# Shaping a nanobody interface on a bacterial dehydratase

The target is a putative pterin-4-alpha-carbinolamine dehydratase from bacteria, possibly a single domain of the protein. The site spans helical surfaces, a short stretch of strand with its adjoining loop, and the C-terminal tail.

Target sequence: MGKVQPLSRSEVDDALKGMKDWRLENDSLKAVFTFKDFKNAFDFMRKVAQIAEEMNHHPAWSNVYNKVTFALYTHDAGNKVSEKDVALARRVSGLLQAS

The binder is a 126-residue nanobody that starts as: EVQLVESGGGVVQPGGSLRLSCAASGFTFSRAALYWYRQAAGIERELIASIFNDGYTYYVDSVKGRFTISRDNSENTMYLQMNSLRAEDTGLYYCARVEFKLVDRAKLVYEPFEYWGQGTLVTVSS

This is the structural model for those sequences.
Amino acid sequence: MGKVQPLSRSEVDDALKGMKDWRLENDSLKAVFTFKDFKNAFDFMRKVAQIAEEMNHHPAWSNVYNKVTFALYTHDAGNKVSEKDVALARRVSGLLQAS
Amino acid sequence: EVQLVESGGGVVQPGGSLRLSCAASGFTFSRAALYWYRQAAGIERELIASIFNDGYTYYVDSVKGRFTISRDNSENTMYLQMNSLRAEDTGLYYCARVEFKLVDRAKLVYEPFEYWGQGTLVTVSS
Repeated sequence: MGKVQPLSRSEVDDALKGMKDWRLENDSLKAVFTFKDFKNAFDFMRKVAQIAEEMNHHPAWSNVYNKVTFALYTHDAGNKVSEKDVALARRVSGLLQAS
Repeated sequence: EVQLVESGGGVVQPGGSLRLSCAASGFTFSRAALYWYRQAAGIERELIASIFNDGYTYYVDSVKGRFTISRDNSENTMYLQMNSLRAEDTGLYYCARVEFKLVDRAKLVYEPFEYWGQGTLVTVSS
């Protein structure tokens, strides 16, 4: 496929208005989620992995015990935030409490 | 409390169509990802379709092109339109929500909660 266009700063800022868990830092969308234990953190990661595979867009992320840390960016967009990163962040947010 | 109630199951002939509904309450429907699963006799439940809060949809290969998942945020209802039904589509169909709730605001700790409807039976037979 062709190149992926990075989003402008204003486009990223607009997307973040609906996603309080995410912030723009160093050209990536960042978030940290904490769970009761490793089992819950890993279960969350399994759900995110399914979304990432469906989208064919995979996060840079890490897990230490009960914490999962995200840095979302798109390699083909010059390692900056693209619509793919916003979509992934938004869908991960869809796994969180909806009240 | 979260509640999910499926309806619309029934008996149809091969090649027929059915539309399933999942009425939801107890959460902000428009912000939620929701799922359809099915369970044939003697088999584990399988995910067949997903719809995300932004309208993005996913289908497993066996139903792609025949089933359409959709949502109506004004009625808090998710649908599954099933066309070109086959004998192997027979089973119990469940709608589901899995959400990670913030259970400790001071430490920002999340825990998973699963919500399932009771299922609606779809039988495809001649």

Numbering is sequential along each chain, with no antibody scheme. Initially, CDR1 lies near target G94 and A98, CDR2 faces target I51, E54 and R91, and CDR3 reaches across the strand, helices and tail. All structures and shifts in binding here are computed by evaluating predicted interfaces; none is measured. Each step modifies the running best and is compared with it.

## Step 1: E99Q

E99Q in CDR3 ranks worse. The glutamate rests against target Q97, whereas glutamine contacts target L95 and hydrogen-bonds to the G94 backbone. Binder T28 and R97 lose hydrogen bonds to the tail, which may outweigh these gains.

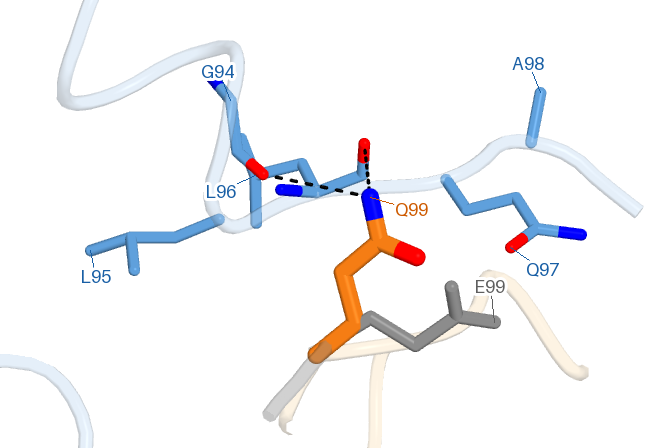
E99Q beside target G94 through A98, with the old side chain gray, the new one orange and target residues blue. Dashes in these pictures mark polar contacts in a single prediction; some don't hold up in repeat predictions, and the text doesn't count them.

## Step 2: F52L

With F52L in CDR2, the nanobody is predicted to bind more weakly. Phenylalanine lies against target I51 and R91. The variant cannot be placed reliably, so its contacts offer no explanation.

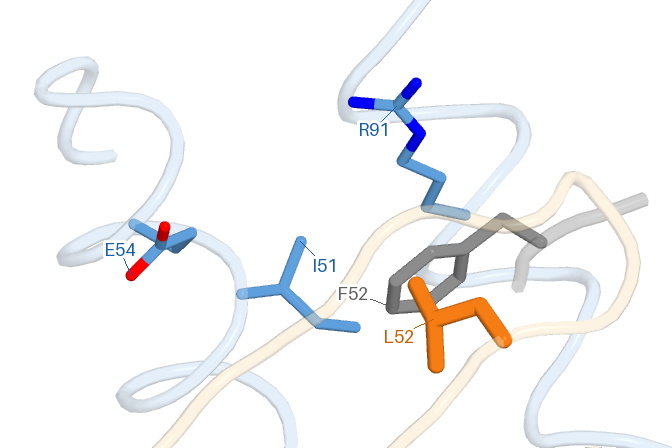
F52L with target I51, E54 and R91.

## Step 3: A33N and N53E

Together, A33N in CDR1 and N53E in CDR2 are computed to be unfavorable. The original residues hydrogen-bond to the target backbone at G94 and R90, respectively. The new binding geometry is uncertain, and neither change can be blamed alone.

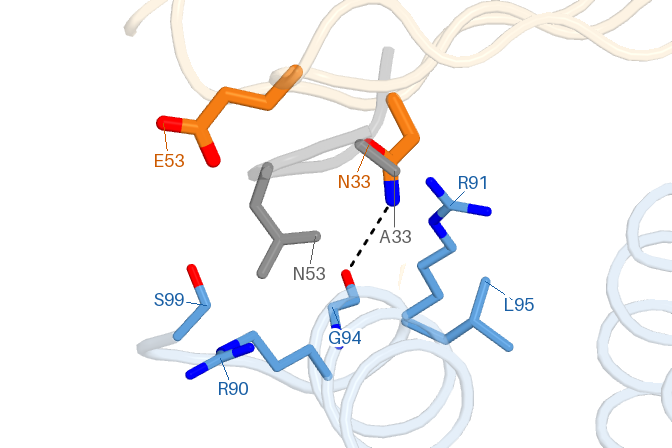
A33N and N53E near target R90, R91 and G94.

## Step 4: R31L and Y56F

Combining R31L in CDR1 with Y56F in CDR2 makes the modelled interaction stronger, and both enter the running best. Binder position 31 only grazes the target before and after. At binder position 56, removing the hydroxyl trades a hydrogen bond to the target E54 backbone for packing against E54 and M55, while contact with target R91 persists. A nonpolar ring may suit this patch, although its effect is not isolated.

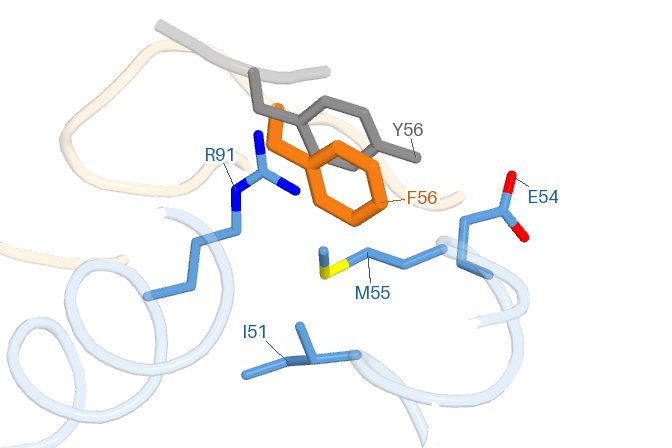
Y56F among target I51, E54, M55 and R91.

## Step 5: L108N

The CDR3 change L108N ranks worse. Leucine merely brushes target T34, and asparagine sits just as loosely by target V32 and T34. The cost may arise elsewhere, since binder T28 and A33 lose hydrogen bonds to target A98 and G94.

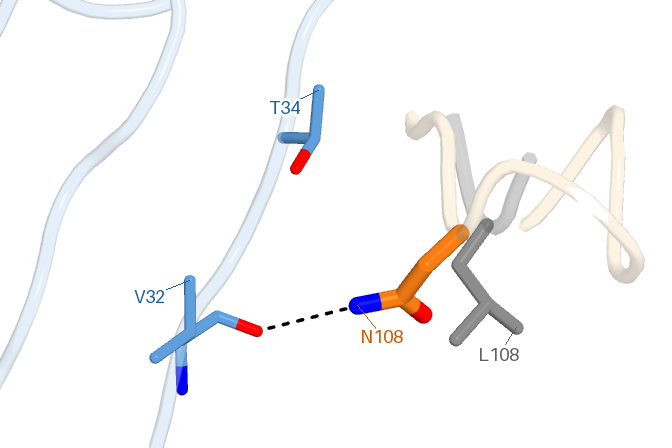
L108N beside target V32 and T34.

## Step 6: D54E and V98M

D54E in CDR2 plus V98M in CDR3 is predicted to bind far more weakly. The longer side chains keep their respective partners, a salt bridge to target R91 and packing with target K47. Elsewhere, new contacts form while the hydrogen bonds from binder T28 and A33 disappear. Extra length may shift how the nanobody sits, but the contacts do not explain so large a loss.

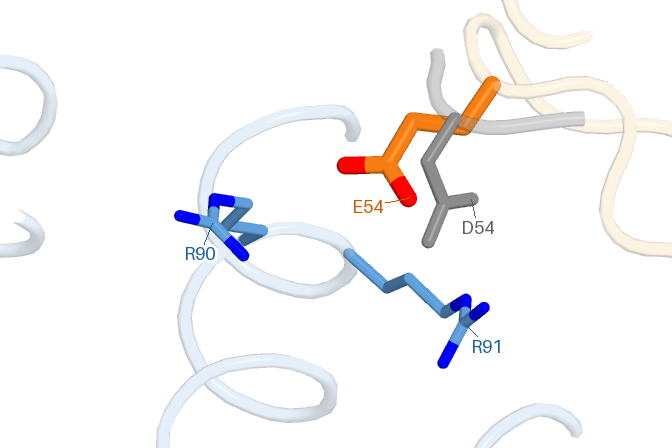
D54E with target R90 and R91.

## Step 7: F52E and R97W

The modelled interaction gets much weaker with F52E in CDR2 and R97W in CDR3. Glutamate gains a salt bridge to target R91 but gives up hydrophobic contact with target I51. Tryptophan leans on target A98, replacing arginine's hydrogen bonds to the target backbone at G94 and L96. Either sacrifice could matter more than the added charge pair.

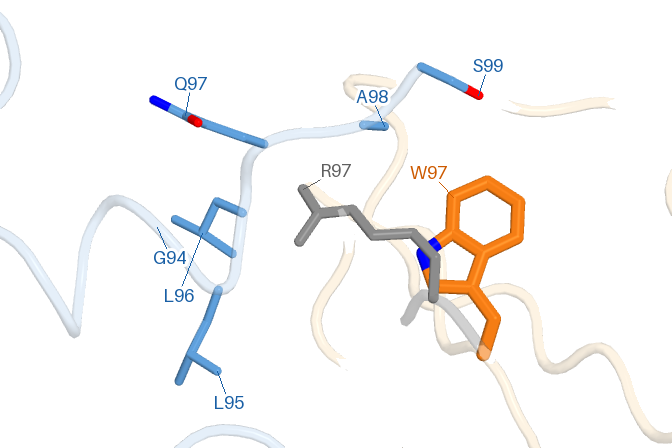
R97W alongside target G94 through S99.

## Step 8: F100L

F100L in CDR3 ranks far worse. Phenylalanine nestles among target F35, F44 and L95, and its backbone pairs with target L95 and Q97. Leucine still reaches both rings, but shifts its packing from target L95 to L96 and loses the Q97 bond. This hydrophobic pocket probably needs a larger, flat side chain that also holds the backbone in register.

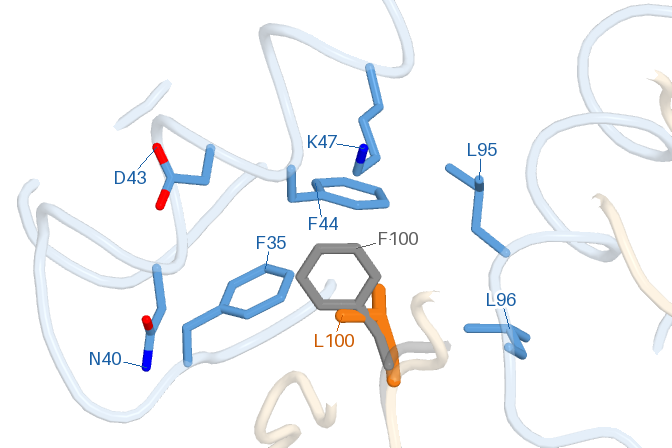
F100L among target F35, F44, L95 and L96.

## Step 9: A32Q

A32Q in CDR1 is computed to be unfavorable. Both residues make only glancing contact around target G94 and A98. Neighboring binder T28 and A33 lose their hydrogen bonds, so the added bulk may displace the loop without providing a useful contact of its own.

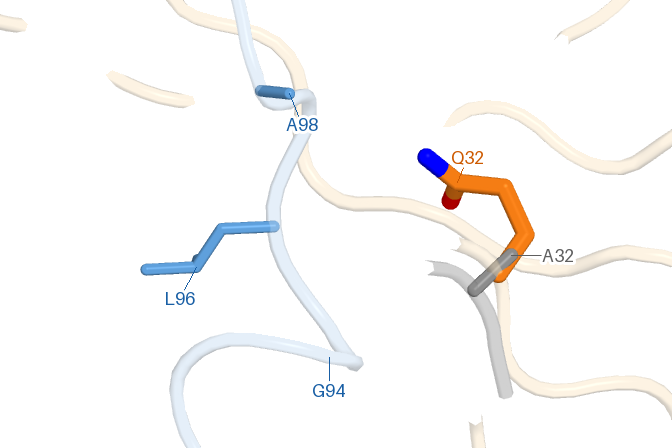
A32Q near target G94, L96 and A98.

## Step 10: F56R and F100Y

Pairing F56R in CDR2 with F100Y in CDR3 gives much weaker predicted binding. Binder F56 had covered target E54, M55 and R91, while binder F100 filled the hydrophobic pocket. Adding a charge or hydroxyl to these packed surfaces could be costly, but there is no dependable pose to confirm it.

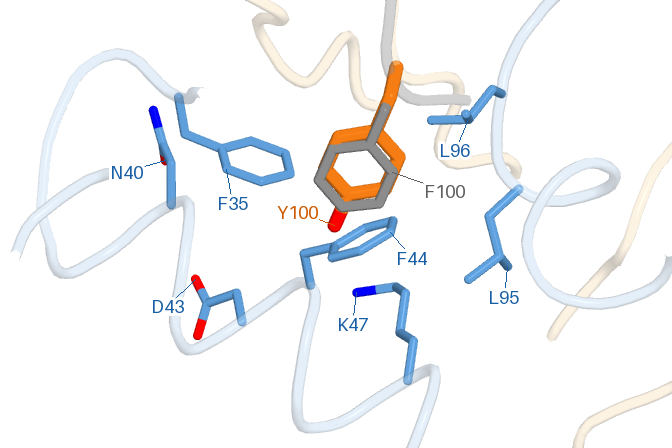
F100Y with target F35, F44, L95 and L96.

## Step 11: P112M

P112M in CDR3 is predicted to bind more tightly and becomes the running best. Proline rests on target N40; methionine hydrogen-bonds to it through the backbone and contacts target D43. Proline lacks a backbone NH, so supplying one plausibly explains the gain.

Binder Y35 and Y37 also engage target K47, and binder F56 reaches target I51. The hydrogen bonds from binder T28 and A33 vanish here too, so their loss alone is a weak explanation for earlier setbacks.

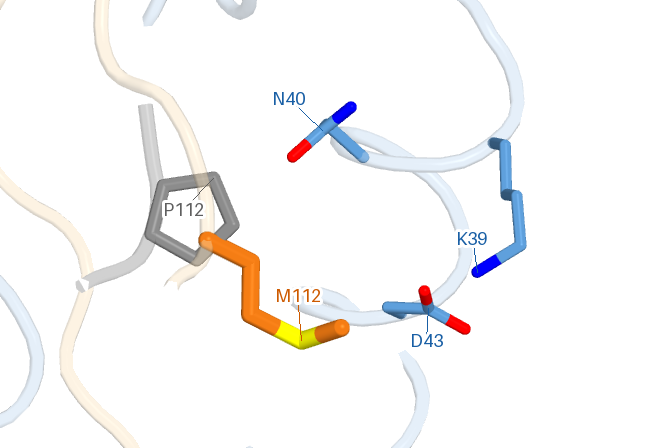
P112M beside target K39, N40 and D43.

## Step 12: F52L

F52L, applied to the present running best, ranks better and is carried forward. Phenylalanine now contacts only target I51, whereas leucine reaches both I51 and R91. The same change was unfavorable in step 2, which suggests that the intervening changes have altered the fit around CDR2. A substitution's value depends on its background.

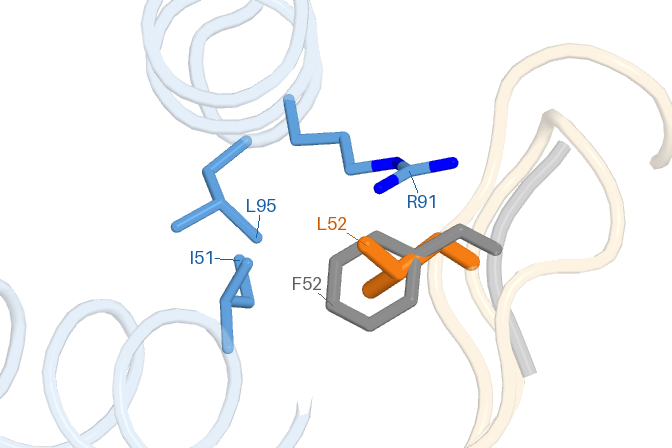
F52L with target I51, R91 and L95.

## Step 13: R105P

R105P in CDR3 leaves the ranking about the same and is not kept. Arginine hydrogen-bonds to the backbone of target S99, while proline finds no lasting partner. A bond to the potentially mobile chain end may be worth little.

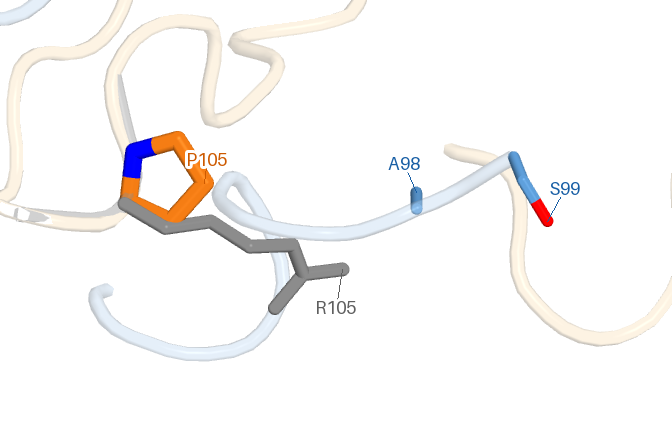
R105P near target A98 and S99.

## Step 14: K101D

Predicted binding is essentially unchanged by K101D in CDR3, so the running best stands. Lysine touches target S99, and aspartate makes no consistent contact. Tolerance of a charge reversal suggests that this side chain is peripheral.

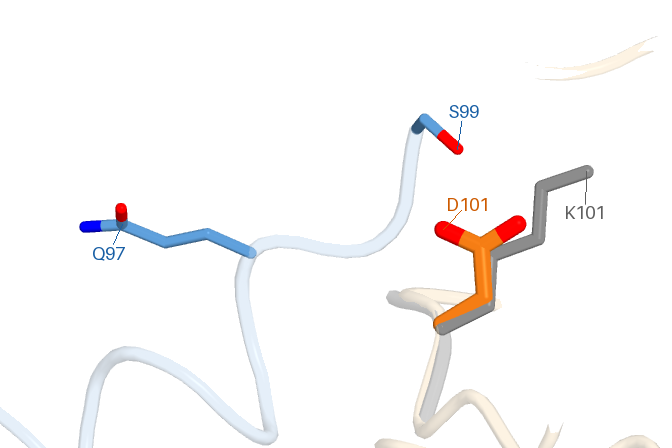
K101D near target Q97 and S99.

## Step 15: E111L

E111L in CDR3 weakens the modelled interaction. Leucine preserves packing against target K36 but cannot reproduce glutamate's salt bridge, so the charge probably matters. Binder L102 also loses its backbone pairing with target Q97.

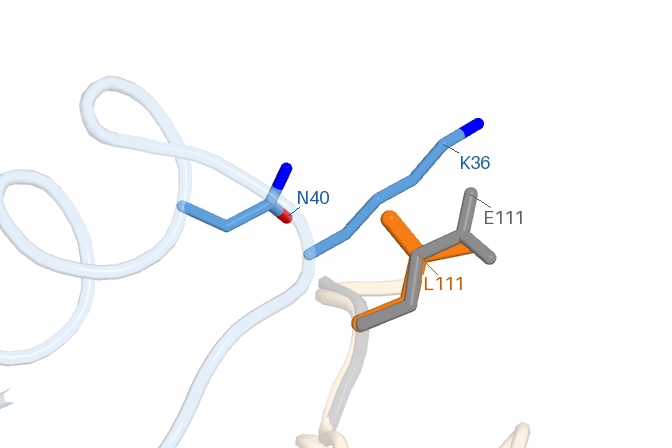
E111L beside target K36 and N40.

## Step 16: Y110Q

Y110Q in CDR3 ranks worse. Glutamine retains the backbone bonds to target T34 and K36 and contact with F35, but no longer reaches target L96. Binder F100 also loses some packing and its bond to target Q97. The tyrosine ring may brace the loop between the target's strand and tail.

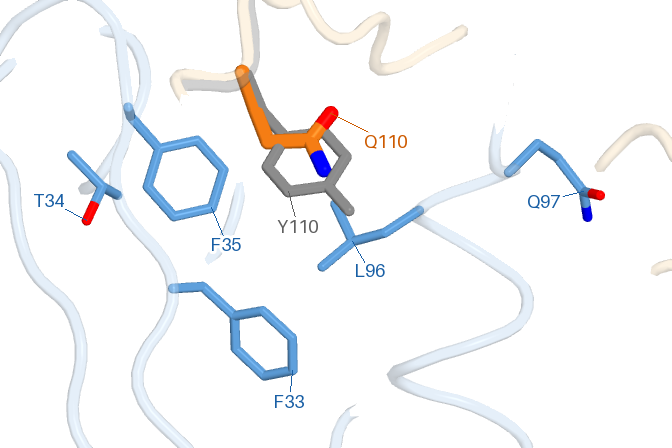
Y110Q with target F33, T34, F35, L96 and Q97.

## Step 17: L108G and M112G

L108G and M112G, both in CDR3, are computed to be roughly neutral together and are not adopted. Binder position 108 still only skims target T34. Binder G112 loses contact with target D43 but keeps the backbone bond to N40. This supports the inference that step 11 owes more to replacing proline than to methionine's side chain.

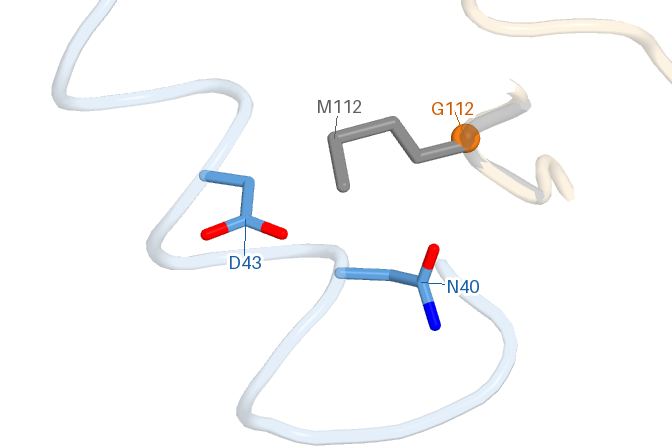
M112G beside target N40 and D43.

## Step 18: Y58L

With Y58L in CDR2, the modelled interaction stays about level, and tyrosine is retained. Leucine extends contact from target Q50 to I51 and E54, but binder F56 loses its hold on target I51. The neighbors may simply be trading the same surface.

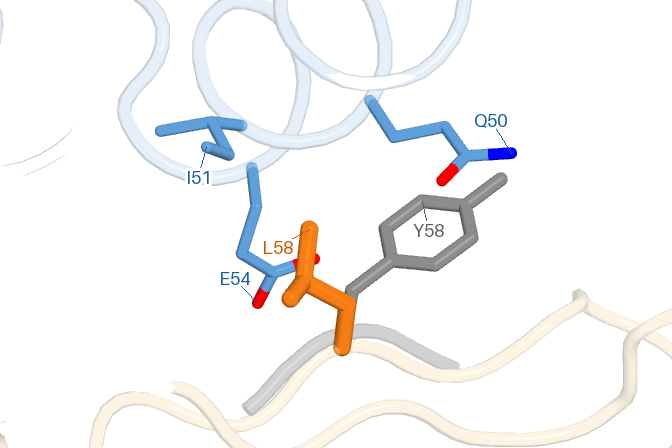
Y58L with target Q50, I51 and E54.

## The overall best design

The design from step 12 carries R31L, F52L, Y56F and P112M. It ranks far better than the start, and its interface is predicted with confidence.

Final sequence: EVQLVESGGGVVQPGGSLRLSCAASGFTFSLAALYWYRQAAGIERELIASILNDGFTYYVDSVKGRFTISRDNSENTMYLQMNSLRAEDTGLYYCARVEFKLVDRAKLVYEMFEYWGQGTLVTVSS

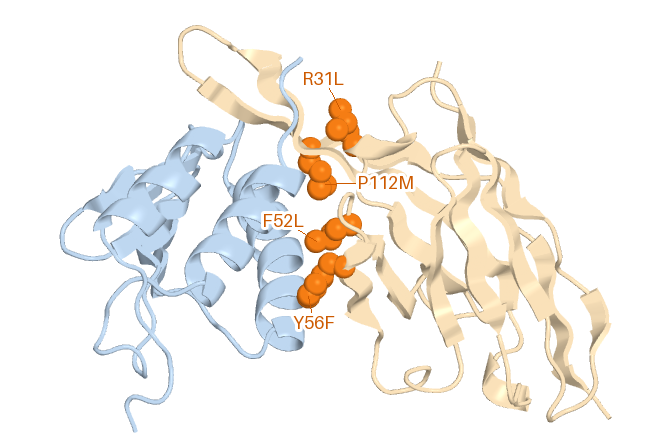
The final complex, with the target pale blue, the binder pale orange and side chains that differ from the start as orange spheres.

## What this target wants from a binder

The predictions favor an aromatic core in CDR3. Binder F100 fills the pocket lined by target F35, F44, L95 and L96, while binder Y110 spans target F35 and L96. Backbone pairing fastens this loop to the target's strand and tail. Nearby, they favor an acidic residue at binder position 111 opposite target K36, and a backbone at binder position 112 that can hydrogen-bond to target N40.

In CDR2, the favored arrangement places nonpolar L52 and F56 over the patch formed by target I51, M55 and R91, with binder D54 balancing that arginine's charge. Binder Y35, Y37 and V98 surround target K47. Binder positions 58, 101 and 105 tolerate the substitutions tried.

The predictions argue against removing the rings at binder positions 100 and 110 or the charge at 111, and against E99Q, A32Q and L108N in the backgrounds tested. The pairs D54E with V98M, F52E with R97W, and F56R with F100Y are strongly disfavored, although the share of each individual change remains unknown.